Designing a minibinder for a GatB/YqeY domain

How does a small protein grip a surface where oily side chains lie among positive charges? Covering leucine and methionine is usually favorable, but the lysines and arginines beside them are costly to take out of water. That is the problem posed by this mostly helical site on a bacterial GatB/YqeY domain-containing protein.

Target sequence: MSLRDRLSEDLKSAMKSRDQLRMDVIRMIKAAVLNKEVELKQDLDDAGMSRIMTTLIKQRQEAAEQYEKGQRPDLASKERQEITIIQSYLPAPVATEDLARVVAAVITETGASSLKDMGPVMKTVLARLAGQSVDGKIVSDLVKAALNR

Starting binder, 69 residues: SIREVLRRAIEFAKRKAEETGDEDFELAYEILKEIEEAGEEPTPEEIAGLFNPDFDPETKAFVLEVRAQ

Backbone model:
Amino acid sequence: MSLRDRLSEDLKSAMKSRDQLRMDVIRMIKAAVLNKEVELKQDLDDAGMSRIMTTLIKQRQEAAEQYEKGQRPDLASKERQEITIIQSYLPAPVATEDLARVVAAVITETGASSLKDMGPVMKTVLARLAGQSVDGKIVSDLVKAALNR
Amino acid sequence: SIREVLRRAIEFAKRKAEETGDEDFELAYEILKEIEEAGEEPTPEEIAGLFNPDFDPETKAFVLEVRAQ
Repeated sequence: MSLRDRLSEDLKSAMKSRDQLRMDVIRMIKAAVLNKEVELKQDLDDAGMSRIMTTLIKQRQEAAEQYEKGQRPDLASKERQEITIIQSYLPAPVATEDLARVVAAVITETGASSLKDMGPVMKTVLARLAGQSVDGKIVSDLVKAALNR
Repeated sequence: SIREVLRRAIEFAKRKAEETGDEDFELAYEILKEIEEAGEEPTPEEIAGLFNPDFDPETKAFVLEVRAQ
């Protein structure tokens, strides 16, 4: 089932269950996709729609950070709830345990021993995880911890 | 009455679906018809929530009208 079909089915389900937040998020996604399709004069495939969703997540992350700085945790919480809904359409992030395993394997295979090896290790780890949803900050932290002797 | 608001929402959803071809209006129509056929009495906010007020100015005006009930 395509992402487009999933959005349509989930909108119907959200409307039936009267889940206003989910309806609002799905409609926001559909609007952003449509705006991009008009700009490009062609329909997006799942990869294109995923890129739109990643951008929407980034915007909500930035907004949540600003709301925390403005002492509005209620609004920050709403942004995070929206992020959770959008993330459900993207591949699940690789678990931290699995990331740690990959990092350890790459360090062993490359013989990396210090923070000066950070760049090559990061490049190799990310290449091995290509096509998977990874949190680059978690990967970076794991590599730093493993190399910081 | 809420039954008259429901009937007007059904007519609005059907007209907008026919005019625009937009799936959101077709879904709203189907769900509102199911509510009517089940004999349910939804709140004005539950009816309004089935429509996207950002779709166009007419839809926004309709949503505001329903919420004022």

Every structure and outcome here reflects a prediction model's view of the interface, and none is a laboratory measurement. Each mutant is made from the baseline, the best design so far, and compared with it. Changes are always in the binder.

Q: Glu30, on helix 2, only grazes target Lys12. Does Glu30→Tyr disrupt association with the target?

A: Yes, predicted association is badly disrupted, and no reliable binding pose emerges. Losing an acid near a lysine, or adding a bulky ring, may matter more than the faint contact suggests.

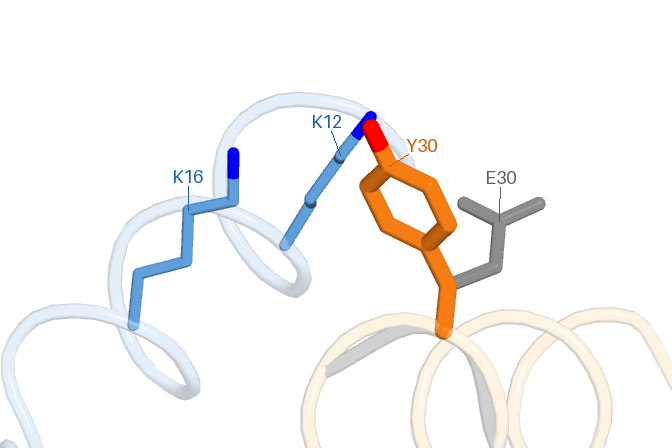
Glu30→Tyr laid onto the baseline pose, with the old side chain gray, the new one orange, and target Lys12 and Lys16 blue. Dashes in these pictures mark polar contacts in a single prediction; the text follows the consensus of the predictions, so the two can differ.

Q: Glu46, on helix 3, rests against target Arg18 and forms a salt bridge with it. Would Glu46→Leu make the binder better?

A: Probably not; it looks unchanged, so Glu46 stays. Leucine gives up the charge pair but still lies against Arg18, suggesting that nonpolar contact is enough here.

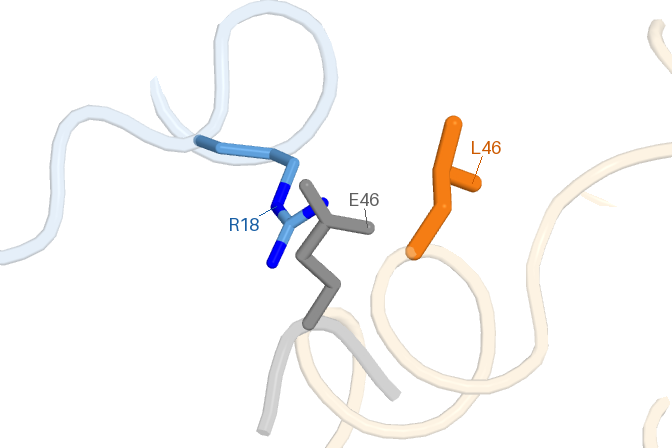
Glu46→Leu beside target Arg18.

Q: Back at the light contact with target Lys12, will Glu30→Trp let the binder engage more strongly?

A: No, far less strongly in the prediction, which cannot place the binder with confidence. As with tyrosine, a large neutral ring seems a poor substitute for a flexible acid.

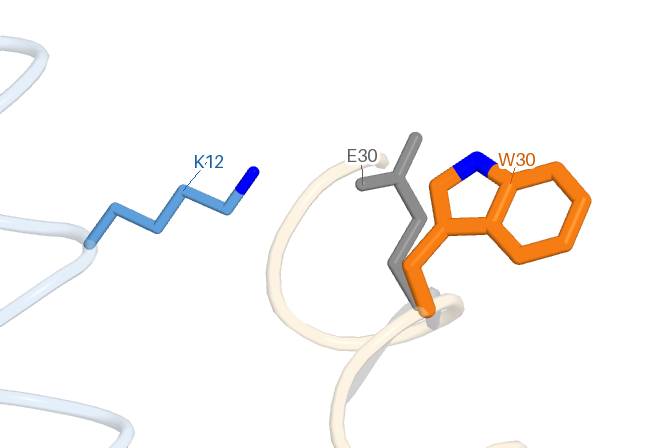
Glu30→Trp laid onto the baseline pose, near target Lys12.

Q: Glu23, on helix 2, hydrogen-bonds to target Ser8 and pairs with target Lys30. Is Glu23→Ile likely to make the binder stickier?

A: No, it is predicted to be much less sticky, and its pose becomes uncertain. Isoleucine can make neither polar interaction, which probably explains the loss.

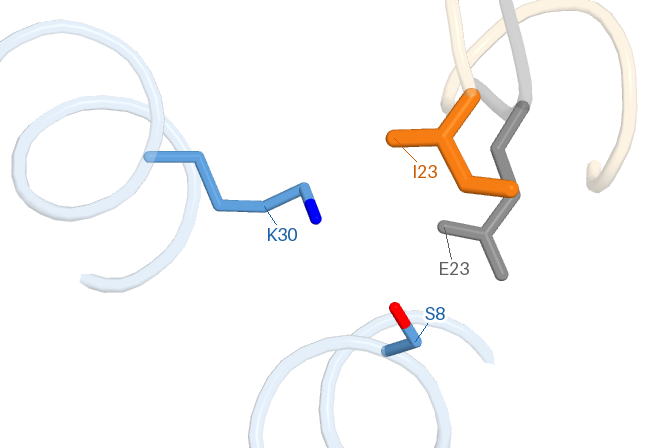
Glu23→Ile with target Ser8 and Lys30.

Q: Ile35, on helix 2, just brushes target Arg18. How would binding shift with Ile35→Tyr?

A: It is predicted to strengthen, and this mutant becomes the baseline. Tyrosine makes no steady target contact, while binder Leu50 loses its backbone hydrogen bond to target Arg27 and binder Asn52 stops leaning on that arginine. The contacts do not explain the gain.

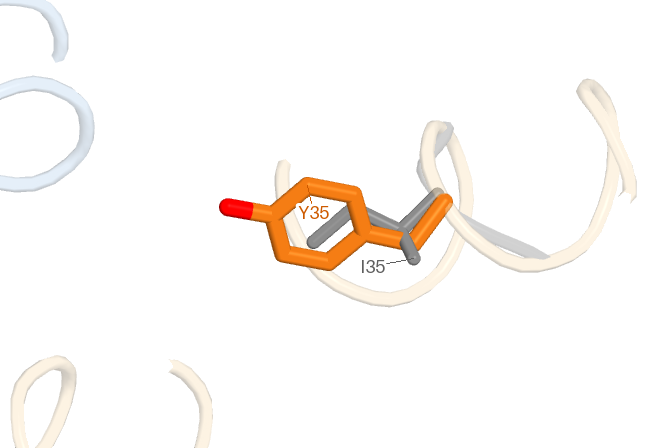
Ile35→Tyr with the old binder laid onto the new pose and no target residue near enough to draw.

Q: In this baseline, Glu34 on helix 2 forms salt bridges with target Lys12 and Lys16. If we make Glu34→Met, do we lose affinity?

A: Yes, predicted affinity falls sharply, leaving no trustworthy pose. Methionine is flexible but uncharged, so it probably leaves these lysines without a useful partner.

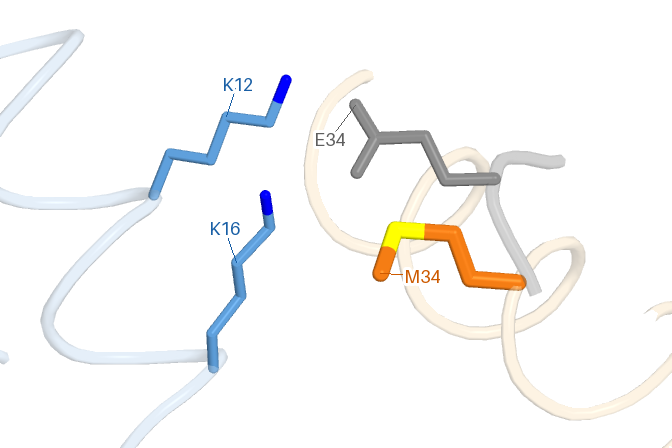
Glu34→Met with target Lys12 and Lys16.

Q: Ile31, on helix 2, nestles against target Lys12, Met15 and Lys16. Does Ile31→Met disrupt association?

A: Yes, modelled association is severely disrupted. Methionine still meets Met15 and Lys16 but not Lys12, which also loses its salt bridge to binder Glu34. Binder Asn52 regains contact with target Arg27. The site may need isoleucine's compact, branched shape as well as its oiliness.

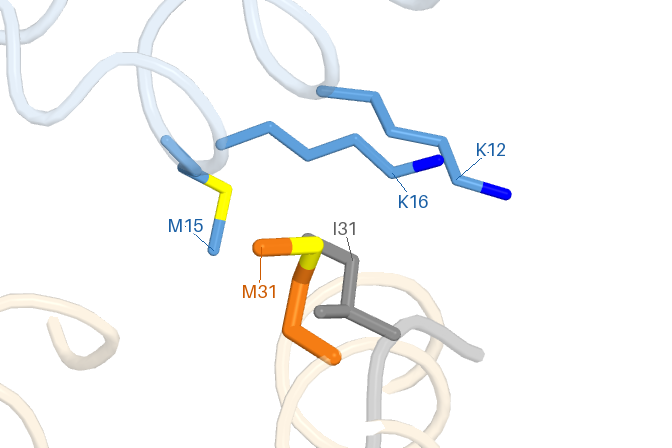
Ile31→Met among target Lys12, Met15 and Lys16.

Q: Glu23 touches and hydrogen-bonds to target Ser8, and keeps its salt bridge to target Lys30. Would Glu23→Gln make the binder better?

A: Probably not; it looks far worse, with no dependable pose. Glutamine has a similar size and can still hydrogen-bond, so this result and the isoleucine one both point to the negative charge.

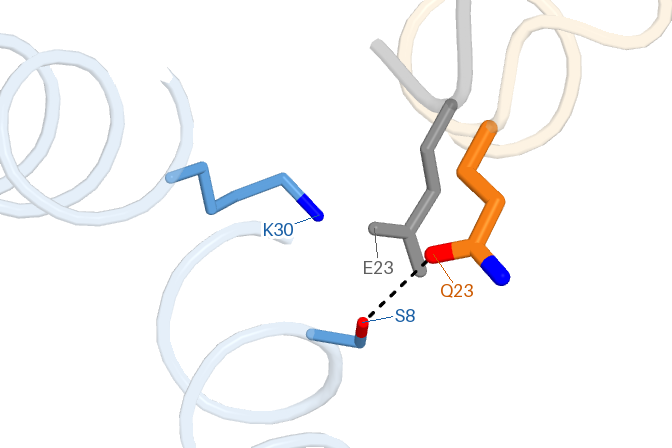
Glu23→Gln with target Ser8 and Lys30.

Q: Leu27, on helix 2, lies against target Leu11, Lys12 and Met15. Will Leu27→Phe let the binder engage more strongly?

A: Yes, more strongly by prediction, and Phe27 joins Tyr35 in the baseline. The ring keeps those neighbors and reaches target Ser8, probably filling the patch more fully. Binder Glu23 now nestles against target Lys30, and the Leu50 and Asn52 contacts with target Arg27 return. Target Lys12, however, loses its packing with Ile31 and its salt bridge with Glu34.

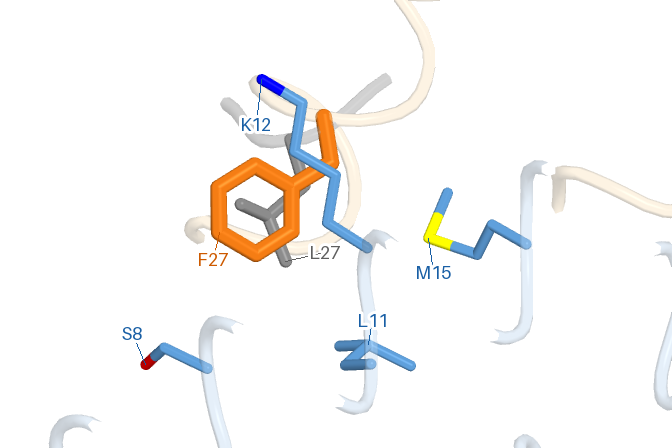
Leu27→Phe with target Ser8, Leu11, Lys12 and Met15.

Q: Asn52, in a loop, leans on target Arg27. Is Asn52→Glu likely to make the binder stickier?

A: No, it is computed to be far less sticky, without a convincing pose. An acid beside an arginine sounds attractive, but Arg27 already pairs with binder Asp24. Extra charge may be unwelcome, or the loop may rely on asparagine for its shape.

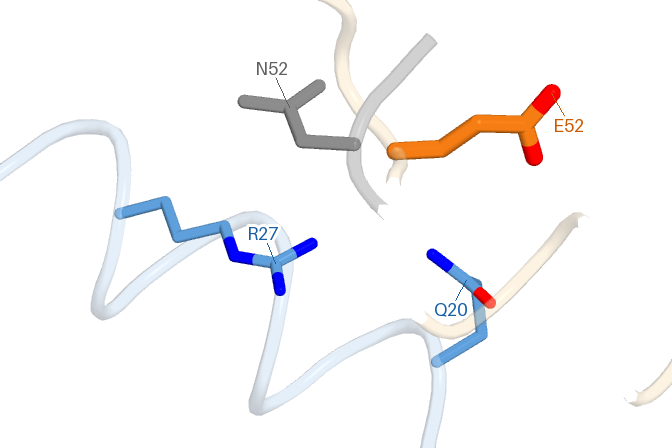
Asn52→Glu near target Gln20 and Arg27.

Q: Tyr35 now skims target Arg18, while Phe55 in a loop and Val66 on helix 4 have no lasting target contact. How would binding shift with Tyr35→Ile, Phe55→Ile and Val66→Ile together?

A: It is expected to strengthen, and all three enter the baseline, restoring the original residue 35. Ile35 only skims Arg18, and the other new isoleucines find no regular partner on the target. Elsewhere, binder Glu40 gains a salt bridge to Arg18 and binder Gly49 a backbone hydrogen bond to target Arg27. Binder Glu23, Asp24 and Phe27 lose packing against target Lys30, Arg27 and Ser8, respectively. The fold may settle differently, but no single change can take the credit.

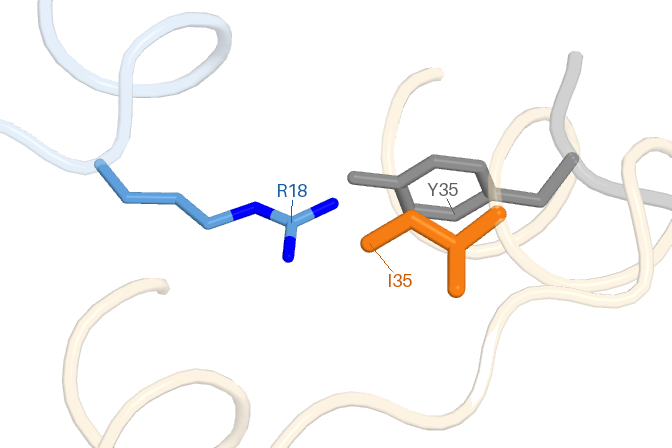
Tyr35→Ile beside target Arg18.

Q: Glu30 now forms a salt bridge with target Lys12, and Glu34 grazes target Lys16. Leu50, on helix 3, covers target Met15 and makes a backbone hydrogen bond to target Arg27. If we make Glu30→Lys, Glu34→Leu and Leu50→Met, do we lose affinity?

A: Yes, predicted affinity falls steeply, and the binder's placement is unresolved. Reversing one charge and removing another beside the target's lysines is a plausible cause, though the effects cannot be separated.

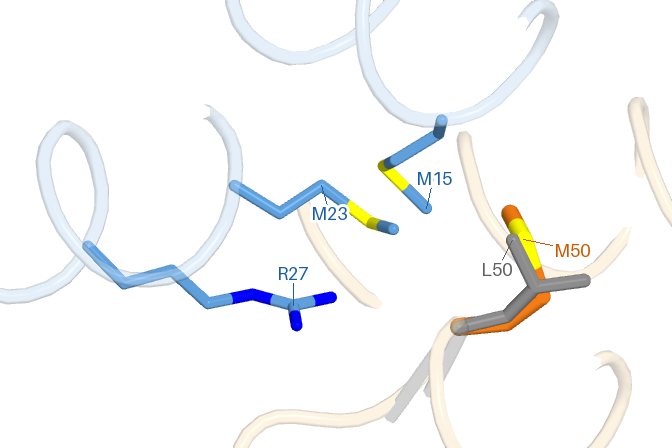
Leu50→Met laid onto the baseline pose, with target Met15, Met23 and Arg27.

Q: Phe51, in a loop, makes only glancing contact with target Arg27. Does Phe51→Trp disrupt association?

A: Yes, predicted association weakens. Tryptophan's contact is similarly faint. Binder Phe27 reaches target Ser8 and binder Glu34 pairs with target Lys16, but Glu40's bridge to target Arg18 and Gly49's bond to Arg27 disappear. The larger ring may nudge helix 3 and its neighboring loops.

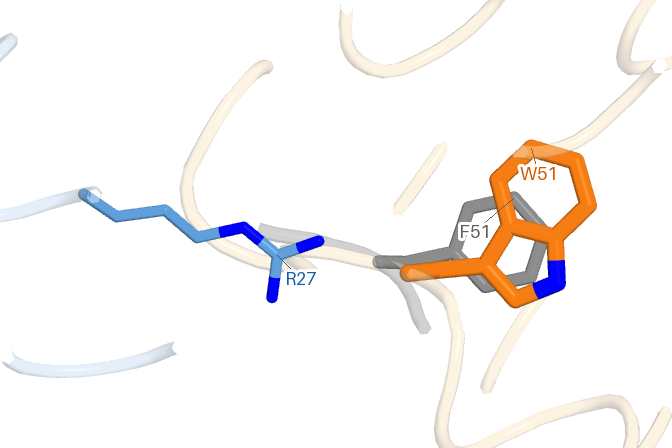
Phe51→Trp near target Arg27.

Q: Phe27 covers target Leu11, Lys12 and Met15, Leu50 meets target Met15 and Arg27, and Phe51 brushes that arginine. Would Phe27→Gln, Leu50→Ile and Phe51→Trp make the binder better?

A: Probably not; it looks much worse, and no clear pose is found. Trp51 is already unfavorable alone. A polar glutamine on the oily patch may add to the harm, as may the altered branching at position 50.

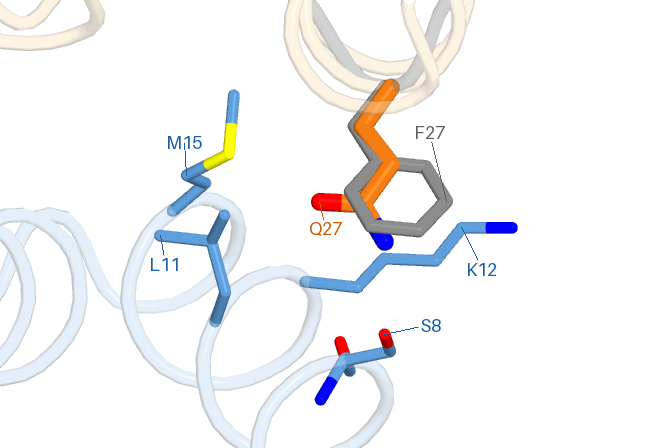
Phe27→Gln laid onto the baseline pose, with target Ser8, Leu11, Lys12 and Met15.

Q: Ile31 now sits against target Met15 and Lys16. Will Ile31→Thr let the binder engage more strongly?

A: No, predicted engagement is far weaker, with the pose in doubt. Threonine keeps the branching but is smaller and polar. Taken with the methionine mutant, this suggests that both shape and nonpolar bulk matter.

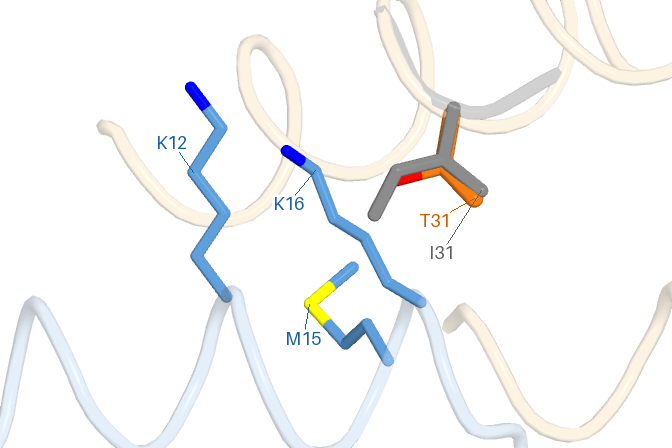
Ile31→Thr laid onto the baseline pose, with target Met15 and Lys16.

Q: Phe27 rests on target Leu11, Lys12 and Met15. Loop residue Pro42 grazes target Arg18, which Glu46 holds by packing and charge. Are Phe27→Leu, Pro42→Tyr and Glu46→Ile likely to make the binder stickier?

A: No, it is predicted to be less sticky. Leu27 keeps the same neighbors, Tyr42 finds no steady partner, and Ile46 touches Arg18 without a salt bridge. Binder Ile31 regains target Lys12, and Glu34 pairs with target Lys12 and Lys16, but the Glu40 bridge and Gly49 bond are lost. Undoing the helpful Phe27 probably contributes, though this mutant does not isolate it.

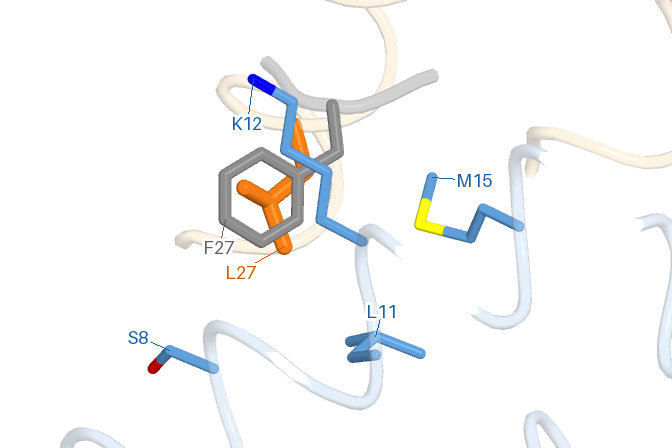
Phe27→Leu with target Ser8, Leu11, Lys12 and Met15.

Q: Asp24, on helix 2, forms a salt bridge with target Arg27. How would binding shift with Asp24→Glu?

A: Predicted binding hardly shifts, so Asp24 stays. The longer acid keeps the bridge and touches target Leu11, while binder Phe27 loses contact with that leucine. With the charge preserved, extra length seems tolerable.

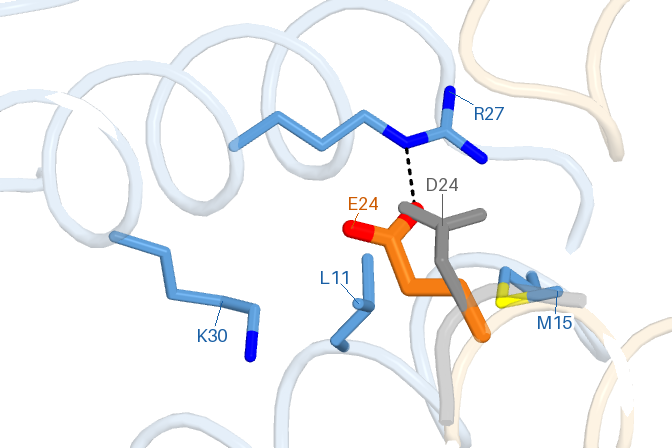
Asp24→Glu with target Leu11, Met15, Arg27 and Lys30.

Q: Asp24 pairs with target Arg27, loop residue Glu40 pairs with target Arg18, and Leu50 contacts target Met15 and Arg27. If we make Asp24→Glu, Glu40→Arg and Leu50→Ser, do we lose affinity?

A: Yes, computed affinity falls a long way, and the binder takes a different pose. Glu24 lies against target Lys12, Arg40 has no stable target contact, and Ser50 scarcely reaches Arg27. Since Glu24 is tolerated alone, the charge reversal, the loss of leucine's bulk, or both are the likelier causes.

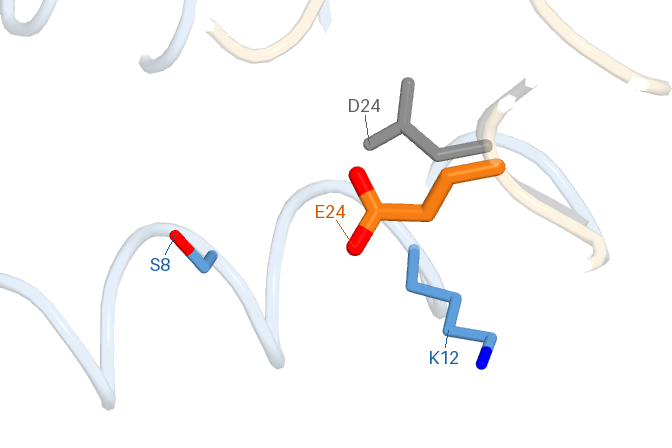
Asp24→Glu with target Ser8 and Lys12, the old binder laid onto the new pose.

The best design overall carries Leu27→Phe, Phe55→Ile and Val66→Ile. It is predicted to bind far better than the starting binder, and its interface is modelled with confidence.

Final binder: SIREVLRRAIEFAKRKAEETGDEDFEFAYEILKEIEEAGEEPTPEEIAGLFNPDIDPETKAFVLEIRAQ

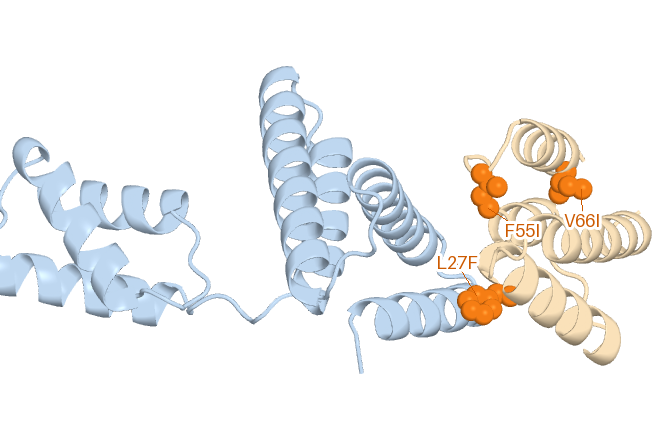
The final complex, with the target pale blue, the binder pale orange, and side chains that differ from the start as orange spheres.

What does this target want from a binder? The predictions favor a nonpolar center, with binder Phe27 over target Leu11 and Met15, and binder Ile31 and Leu50 closing around that methionine. Phenylalanine beats leucine at 27, and isoleucine beats methionine and threonine at 31. Leu50 looks worth keeping, although it is only changed alongside other residues. Positions without steady target contact may matter too, with Ile55 and Ile66 favored as part of a group.

Around that center, the predictions favor well-placed binder acids: Glu23 for target Ser8 and Lys30, aspartate or glutamate at 24 for target Arg27, Glu30 and Glu34 near target Lys12 and Lys16, and probably Glu40 for target Arg18. Position 46 accepts glutamate or leucine. Target Arg27 is also held by backbone hydrogen bonds with binder Gly49 and Leu50 and by contact with Asn52. The models disfavor neutral replacements at 23 and 34, aromatic rings at 30, tryptophan at 51, glutamate at 52 and, judging from combined changes, positive charges facing this already positive surface.